Nanobody designs against a HicB-like antitoxin

The target was the HicB-like antitoxin of toxin-antitoxin system domain-containing protein from Acidaminococcus fermentans.

Target sequence, possibly a single domain: MKKWYPAIVTHQPPEEGFPAGCYSVDFPGMDACYTFGATMEEALEMAEDVLNLRMVEAEDAGEKIPAPPSLESIKVPPSSCLTLIQVDTLAYRKRNDTRAVKKTLSIPRWLDTLAQKKNINFSNVLQRALMREMGIGG

Starting nanobody, numbered sequentially along the chain: EVQLVESGGGLVQPGGSLRLSCAASGGTLRTSVIGWFRQAPGKEREFVAAIQLHNGYTAYADSVKGRFTISADNSKNTAYLQMNSLKPEDTAVYYCAKINSTTYYDWGQGTLVTVSS

Folding the sequences together gives this model.
Amino acid sequence: MKKWYPAIVTHQPPEEGFPAGCYSVDFPGMDACYTFGATMEEALEMAEDVLNLRMVEAEDAGEKIPAPPSLESIKVPPSSCLTLIQVDTLAYRKRNDTRAVKKTLSIPRWLDTLAQKKNINFSNVLQRALMREMGIGG
Amino acid sequence: EVQLVESGGGLVQPGGSLRLSCAASGGTLRTSVIGWFRQAPGKEREFVAAIQLHNGYTAYADSVKGRFTISADNSKNTAYLQMNSLKPEDTAVYYCAKINSTTYYDWGQGTLVTVSS
Repeated sequence: MKKWYPAIVTHQPPEEGFPAGCYSVDFPGMDACYTFGATMEEALEMAEDVLNLRMVEAEDAGEKIPAPPSLESIKVPPSSCLTLIQVDTLAYRKRNDTRAVKKTLSIPRWLDTLAQKKNINFSNVLQRALMREMGIGG
Repeated sequence: EVQLVESGGGLVQPGGSLRLSCAASGGTLRTSVIGWFRQAPGKEREFVAAIQLHNGYTAYADSVKGRFTISADNSKNTAYLQMNSLKPEDTAVYYCAKINSTTYYDWGQGTLVTVSS
């Protein structure tokens, strides 16, 4: 799936905040989805990662995906800012679920002979062809 | 229901070491932050260390940097706090927490650490 979710980024004070002196990221209306970073840029990178992971896990478990809450329903605290974080679960899976699966296939002997002479990487060719057939690639 | 069980507290001499464990069960854990907090007698609970379970990213309070190390074993759903070079001011009840948002934490029961000669 591909959607945008609001997130609240808060600069935690050095003496009292948790984690102290960093940027925390909350996702309104979501359970078990929270992160932080030492800088704003790092916190936003962590936010994209954790949100996509949370959504991939929800898809895999067959859970109902929460809709993004309406922006007007969100109260932004004084020390915080509102931003949007993109979910793209297919892109996340492509980056993070790279475990190889063995497939046993047959091809014509003449084609195998020619491909071996050229040292063709069968797995690379198959992967590119499958992605093209699926409309995956960008 | 999320449940957090701390263990590993005890009495130790200054300069000594302890390793605390926080075993988590129930709920969604990989997208969670696990934190350690402590509360000394007559004081407010304060942050010690945190770890993002899915990627291992950590943060520490200044008072423990270089002495304490937080880690996790995701196959056991367990976070650890290795406490080295312990000082009497580290004496406290140490709490593990699963941090769901800035305003909603699940807390463990606590484990006592006493640093005294």

All structures and binding effects here were computed, and experiments might show something different.

Trial 1. I99L was made in CDR3 of the starting design, which served as the first template (the best design so far). The isoleucine had packed against the target's F18 and Y34. My guess from the prediction was that I99L left binding essentially unchanged. Leucine reached the same aromatic rings, so moving the branch point of this hydrophobic side chain apparently mattered little. The template kept I99.

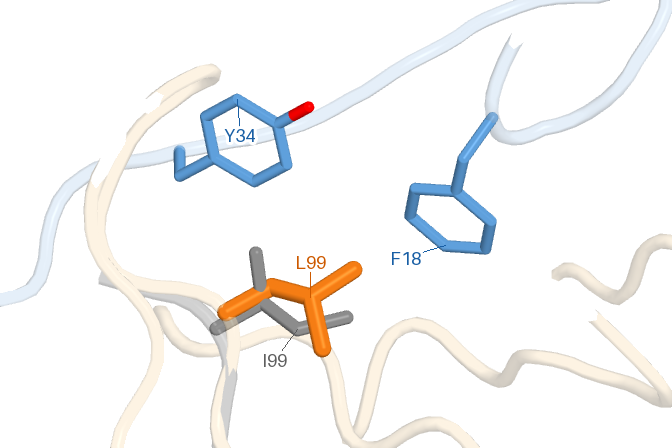
I99L beside the target's F18 and Y34, with the old side chain gray, the new one orange and target residues blue. In every panel, a dashed line is a polar contact in that particular model; only those that persist from model to model count as bonds in the text.

Trial 2. I99Y put an aromatic ring in place of the same isoleucine, next to the target's F18 and Y34. For this variant, predicted binding persisted at about the same level. Tyrosine kept Y34 but lost F18, as did the binder's A50. Meanwhile the binder's F47 reached target G17, and its T102 gained packing on target T10 and a hydrogen bond to target S24. Gains and losses may have cancelled, and I99 stayed.

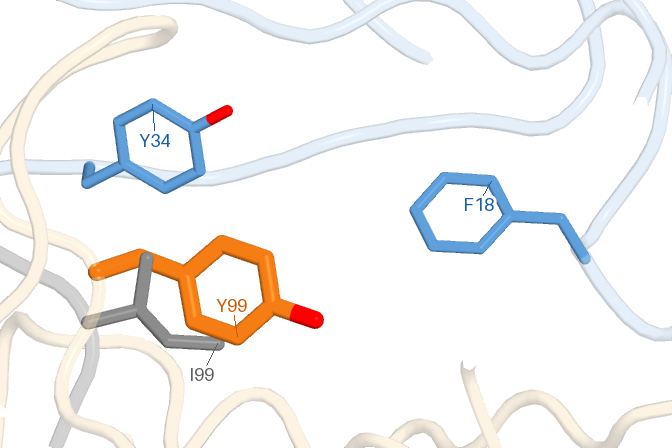
I99Y with the target's F18 and Y34.

Trial 3. Y57R replaced a CDR2 tyrosine that had lain against the target's F36, G37, E42 and M46, hydrogen bonding to E42 and the backbone of A38. The replacement likely made the nanobody a tighter binder than the template. Arginine gave up the contacts with F36, G37 and A38, but still packed on E42 and M46 and formed a salt bridge with E42. Nearby, the binder's Q52 reached target M46 and its H54 bonded to target T35. A positive charge probably suited the helix's glutamate better than a neutral hydroxyl had. This design became the template.

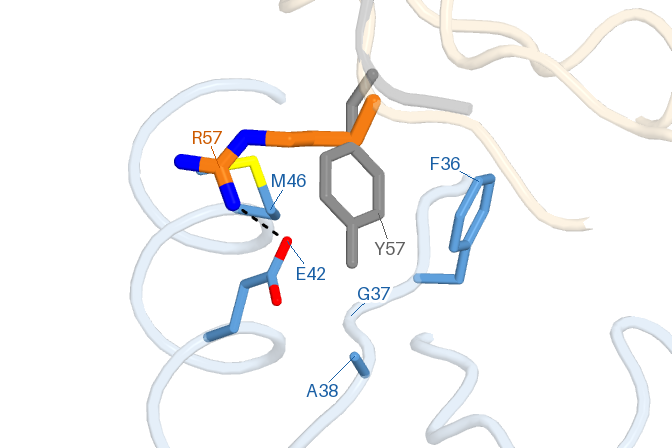
Y57R with the target's F36, G37, A38, E42 and M46.

Trial 4. Q52Y/H54S changed two CDR2 residues. Q52 had hydrogen bonded to the target's T35 and F36 backbone and packed on F36 and M46. H54 had bonded to the target's T35 and D49, also resting on M46 and V50. Adding the pair was expected to make binding far weaker. Y52 lay on the target's M46 and V50 and bonded to D49, while S54 only grazed D49 and L53. The binder's N55 also lost its hold on target M46 and D49. Stripping both residues' bonds to the strand at T35 and F36 may have loosened the loop, though neither replacement could be blamed alone. Both were dropped.

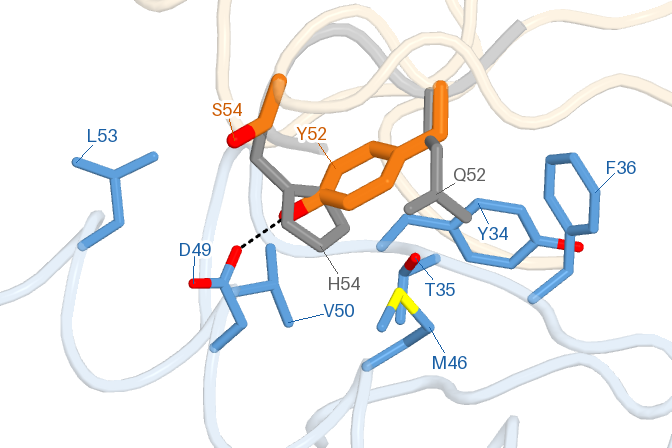
Q52Y/H54S with the target's T35, F36, M46, D49, V50 and L53.

Trial 5. T31I replaced a CDR1 threonine that had hydrogen bonded to the backbone of the target's A32, paired backbone to backbone with Y34, and packed on V50, L53 and R54. The variant's engagement with the target likely faded. Isoleucine kept only L53 and R54, and the binder's neighbouring T28 and R30 lost packing too. With a larger side chain and no hydroxyl, the residue probably could no longer fasten CDR1 to the target's backbone. T31 was retained.

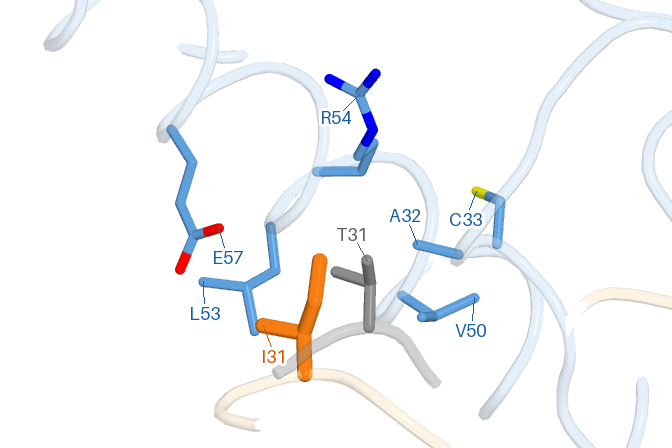
T31I with the target's A32, C33, V50, L53, R54 and E57.

Trial 6. V33I/N55R altered a CDR1 valine that had touched the target's F18, Y34 and F36, and a CDR2 asparagine that had packed on M46 and bonded to D49. My reading of the model was that the pair left binding about where it had been. I33 added the target's T35 to its contacts. R55 kept M46, formed a salt bridge with D49 and bonded to target N96. These extra contacts brought no predicted gain, perhaps because immobilizing and desolvating an arginine has a cost. Neither replacement was kept.

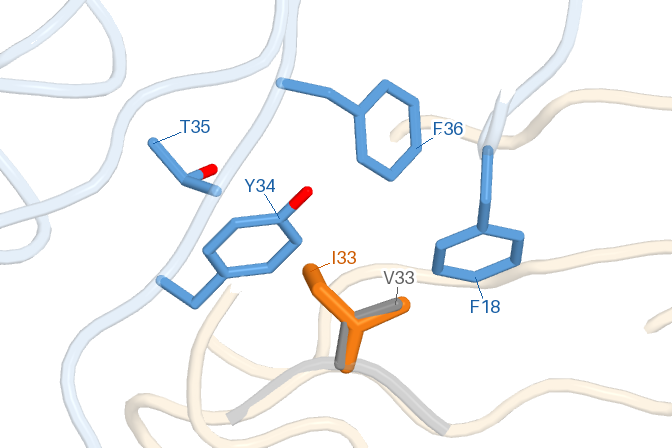
V33I with the target's F18, Y34, T35 and F36.

Trial 7. T28Y/T102S replaced a CDR1 threonine that had touched only the target's A32, and a CDR3 threonine that had bonded to target D26 through both backbone and side chain. For this variant, binding to the target probably improved. Y28 kept A32, spread across the target helix at R54, E57 and A58, reached E63, and hydrogen bonded to R54 and E63. S102 preserved the bonds to D26, and the binder's N100 gained a backbone pairing with target C33. The binder's R30 lost its salt bridge to target E57. A broad ring with a polar tip plausibly suited this charged surface, but the trial did not separate the two replacements. Both entered the template.

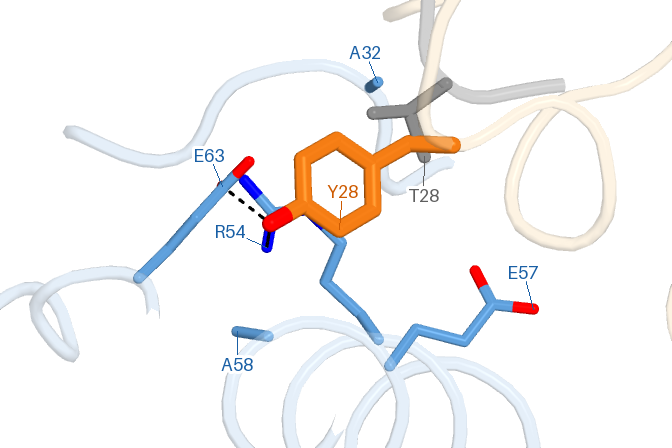
T28Y with the target's A32, R54, E57, A58 and E63.

Trial 8. Y28S/V33A shortened two CDR1 side chains. Y28 had covered the target's patch from A32 to R54, E57, A58 and E63, and V33 had rested on Y34 and F36. The pair likely made the nanobody a looser binder than the template. Both new residues only brushed the target, although the binder's R30 recovered its salt bridge to target E57. Lost packing and the missing tyrosine hydrogen bonds were plausible causes, in unknown proportion. The template stood.

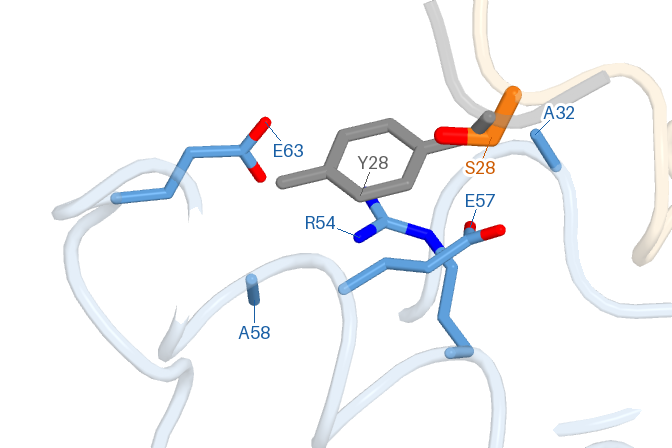
Y28S with the target's A32, R54, E57, A58 and E63.

Trial 9. H54D/S102T replaced the histidine that had bonded to the target's T35 and D49 and packed on M46 and V50, along with the serine bonded to target D26. Adding these replacements was predicted to make binding weaker. D54 lost the histidine's bonds, packed only on target L53, and sat close to the like charge of D49. T102 still bonded to D26. Repulsion between the aspartates was a reasonable suspect, but the threonine could also have contributed. Neither was carried forward.

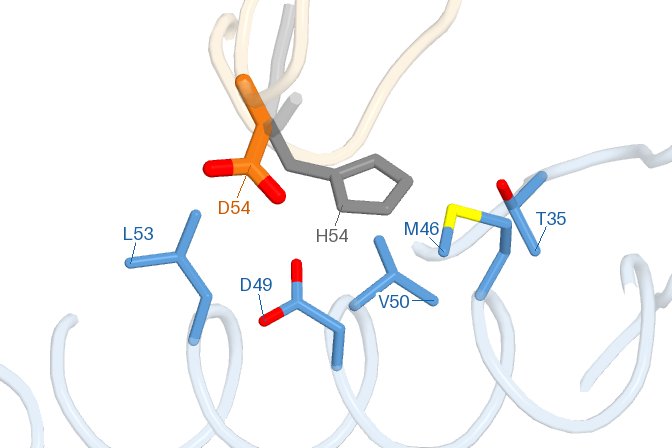
H54D with the target's T35, M46, D49, V50 and L53.

Trial 10. Q52P/S102T paired the same replacement opposite target D26 with a change to the glutamine that had bonded to the target's T35 and F36 backbone and packed on F36. The variant's engagement with the target likely remained steady. Proline gave up those hydrogen bonds but packed on the target's F36 and M46, while the binder's H54 gained packing on target T35. T102 held D26 as before. Nonpolar contact may have made up for the lost bonds. The template was unchanged.

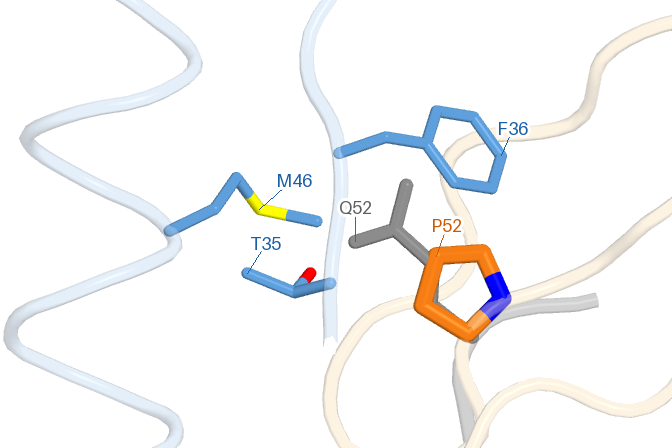
Q52P with the target's T35, F36 and M46.

Trial 11. T58A trimmed a CDR2 threonine that had made no lasting contact with the target. My guess from the computed result was that it made no real difference to binding. Alanine barely reached the target's F36, and the binder's Q52 and H54 traded some contacts for others. The position seemed too peripheral to matter much, and T58 stayed.

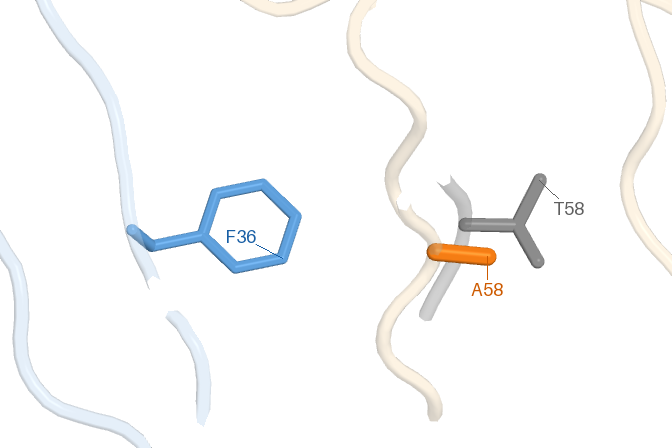
T58A with the target's F36.

Trial 12. S102T was made alone, on the serine whose backbone and hydroxyl had bonded to the target's D26. For this variant, predicted binding deteriorated. Threonine kept those bonds and even added packing on the target's D26 and Y34, so the contacts did not explain the loss. The result suggested that serine had contributed to the gain in trial 7, and that H54D need not account for the loss in trial 9. The same replacement had, however, shown no net cost alongside Q52P. S102 was retained.

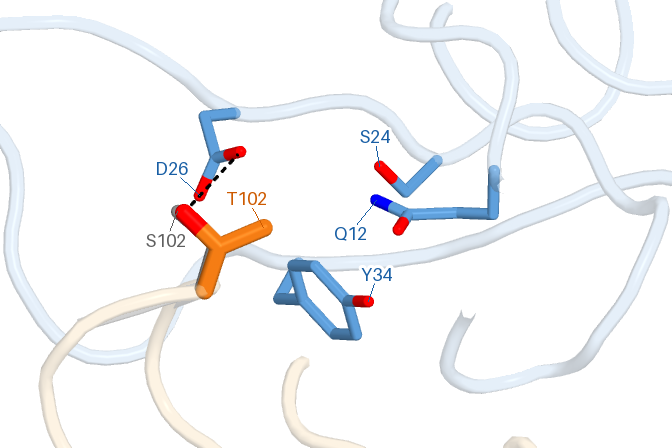
S102T with the target's Q12, S24, D26 and Y34.

Trial 13. Y28D/S101R replaced the tyrosine that had spanned the target's A32, R54, E57, A58 and E63, and a CDR3 serine that had only skimmed target D26 and Y34. The pair likely gave a looser binder than the template. D28 kept A32 and formed a salt bridge with target R54, but lay near the negative E57 and no longer reached A58 or E63. R101 formed a salt bridge with target D31. The new ion pairs apparently could not offset the lost ring and the repulsion, though the effect of R101 was not isolated. Both were dropped.

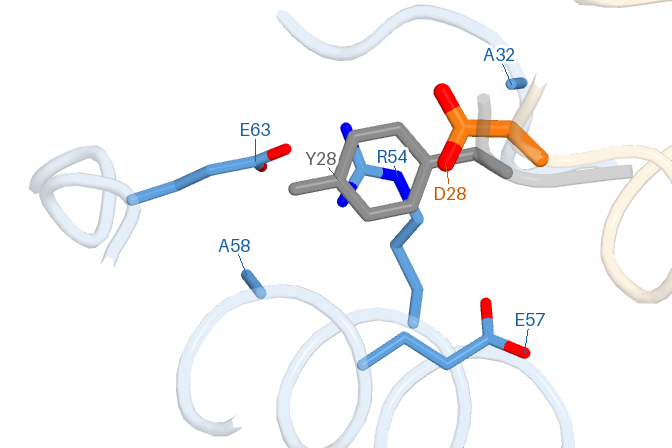
Y28D with the target's A32, R54, E57, A58 and E63.

Trial 14. V33A, now alone, shortened the valine that had packed on the target's Y34 and F36. Adding it was expected to make binding little different. Alanine hardly touched either ring, so that packing seemed dispensable. The binder's Q52 and H54 also shifted much as in trial 8, which pointed to Y28S as the likelier cause of that earlier loss. The template kept V33.

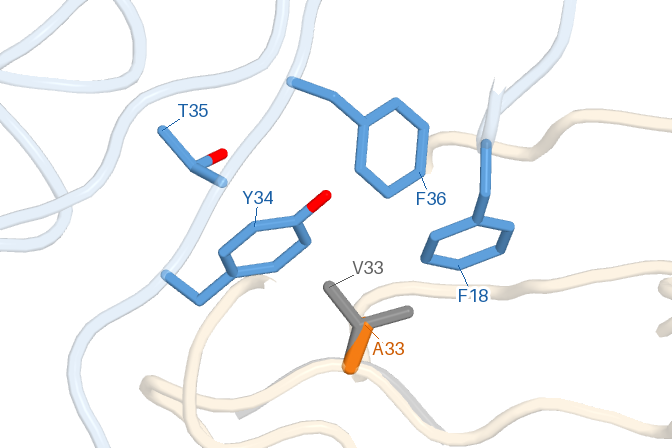
V33A with the target's F18, Y34, T35 and F36.

Trial 15. I99F returned to the CDR3 isoleucine lying against the target's F18 and Y34. The variant's engagement with the target likely faded. Phenylalanine touched both rings, and the only contact lost was between the binder's N100 and target A32. Bulk alone was a poor explanation, since tyrosine had been tolerated here in an earlier template, and the contacts left the cause unclear. I99 stayed.

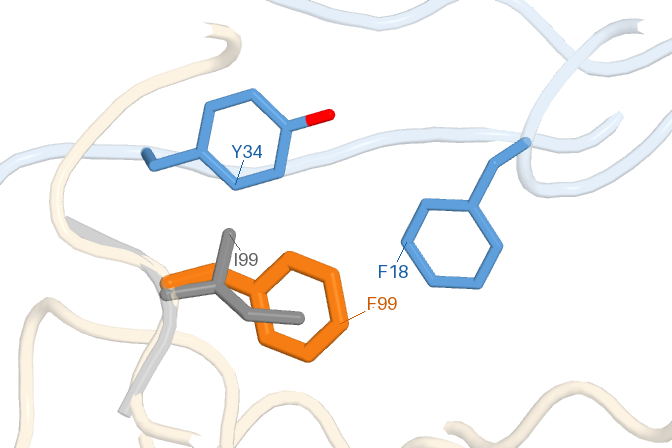
I99F with the target's F18 and Y34.

Trial 16. Q52N shortened the CDR2 amide that had bonded to the target's T35 and F36 backbone and packed on F36. My reading of the prediction was that binding held about level. Asparagine reproduced these bonds and packed on both target residues, so the shorter amide evidently still reached the strand. It was not adopted.

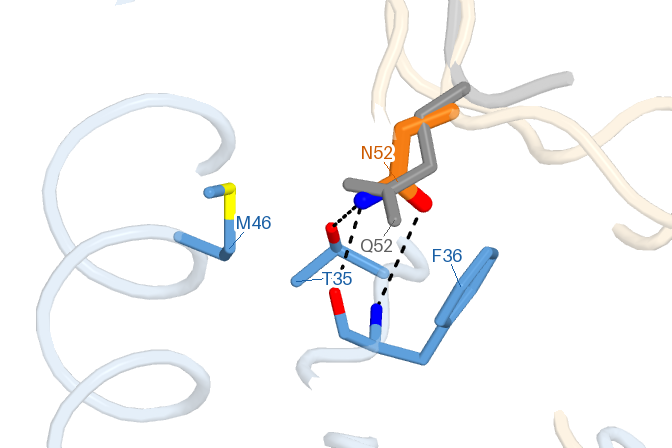
Q52N with the target's T35, F36 and M46.

Trial 17. Q52A/L53G removed that amide, with its bonds to the target's T35 and F36, and the side chain of the adjacent leucine, which had no stable target contact. For this variant, binding probably persisted much as before. A52 only grazed the target's T35, F36 and M46, G53 stayed clear, and the binder's R57 gained packing on target F36. As with proline, the glutamine's bonds appeared expendable. This suggested that trial 4 had suffered from the bulk of Y52, the loss of H54, or both. The template stood.

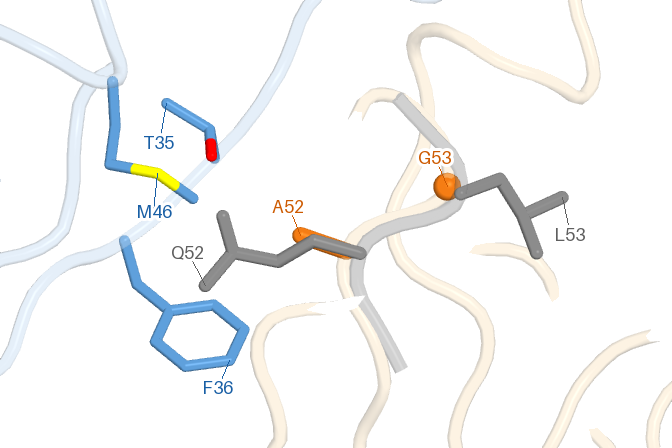
Q52A/L53G with the target's T35, F36 and M46.

The best design overall was the one from trial 7, carrying T28Y/Y57R/T102S. It was predicted to bind far better than the starting nanobody, with a confidently modelled interface.

Final sequence: EVQLVESGGGLVQPGGSLRLSCAASGGYLRTSVIGWFRQAPGKEREFVAAIQLHNGRTAYADSVKGRFTISADNSKNTAYLQMNSLKPEDTAVYYCAKINSSTYYDWGQGTLVTVSS

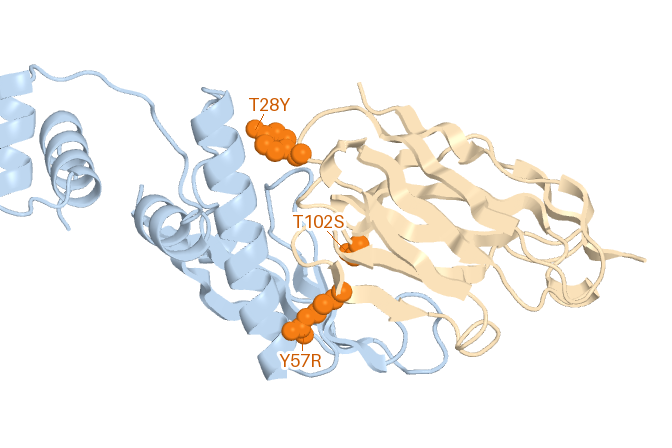
The final complex, with the target pale blue, the binder pale orange and the side chains at T28Y, Y57R and T102S as orange spheres.

Against this target, the predictions favored a binder gripping both the stretch from A32 to F36 and the helix from E42 to A58. In CDR1, they favored tyrosine at 28, covering the target's R54, E57, A58 and E63, and threonine at 31, bonding to the target backbone. In CDR2, they favored arginine at 57 opposite target E42, and probably histidine at 54 between target T35 and D49, although that residue was never replaced alone. In CDR3, they favored serine at 102 against target D26, with isoleucine or leucine at 99 on target F18 and Y34. The framework's F37 and F47 also packed on target F18 but went untested. Binder positions 33, 53, 55 and 58 tolerated the changes tried, and 52 accepted small or medium side chains.

The predictions argued against isoleucine at binder position 31, phenylalanine at 99 and, in the final template, threonine alone at 102. On the less direct evidence of paired replacements, they also disfavored short side chains at 28, an acid facing the target's D49 or E57, and tyrosine at 52 combined with serine at 54.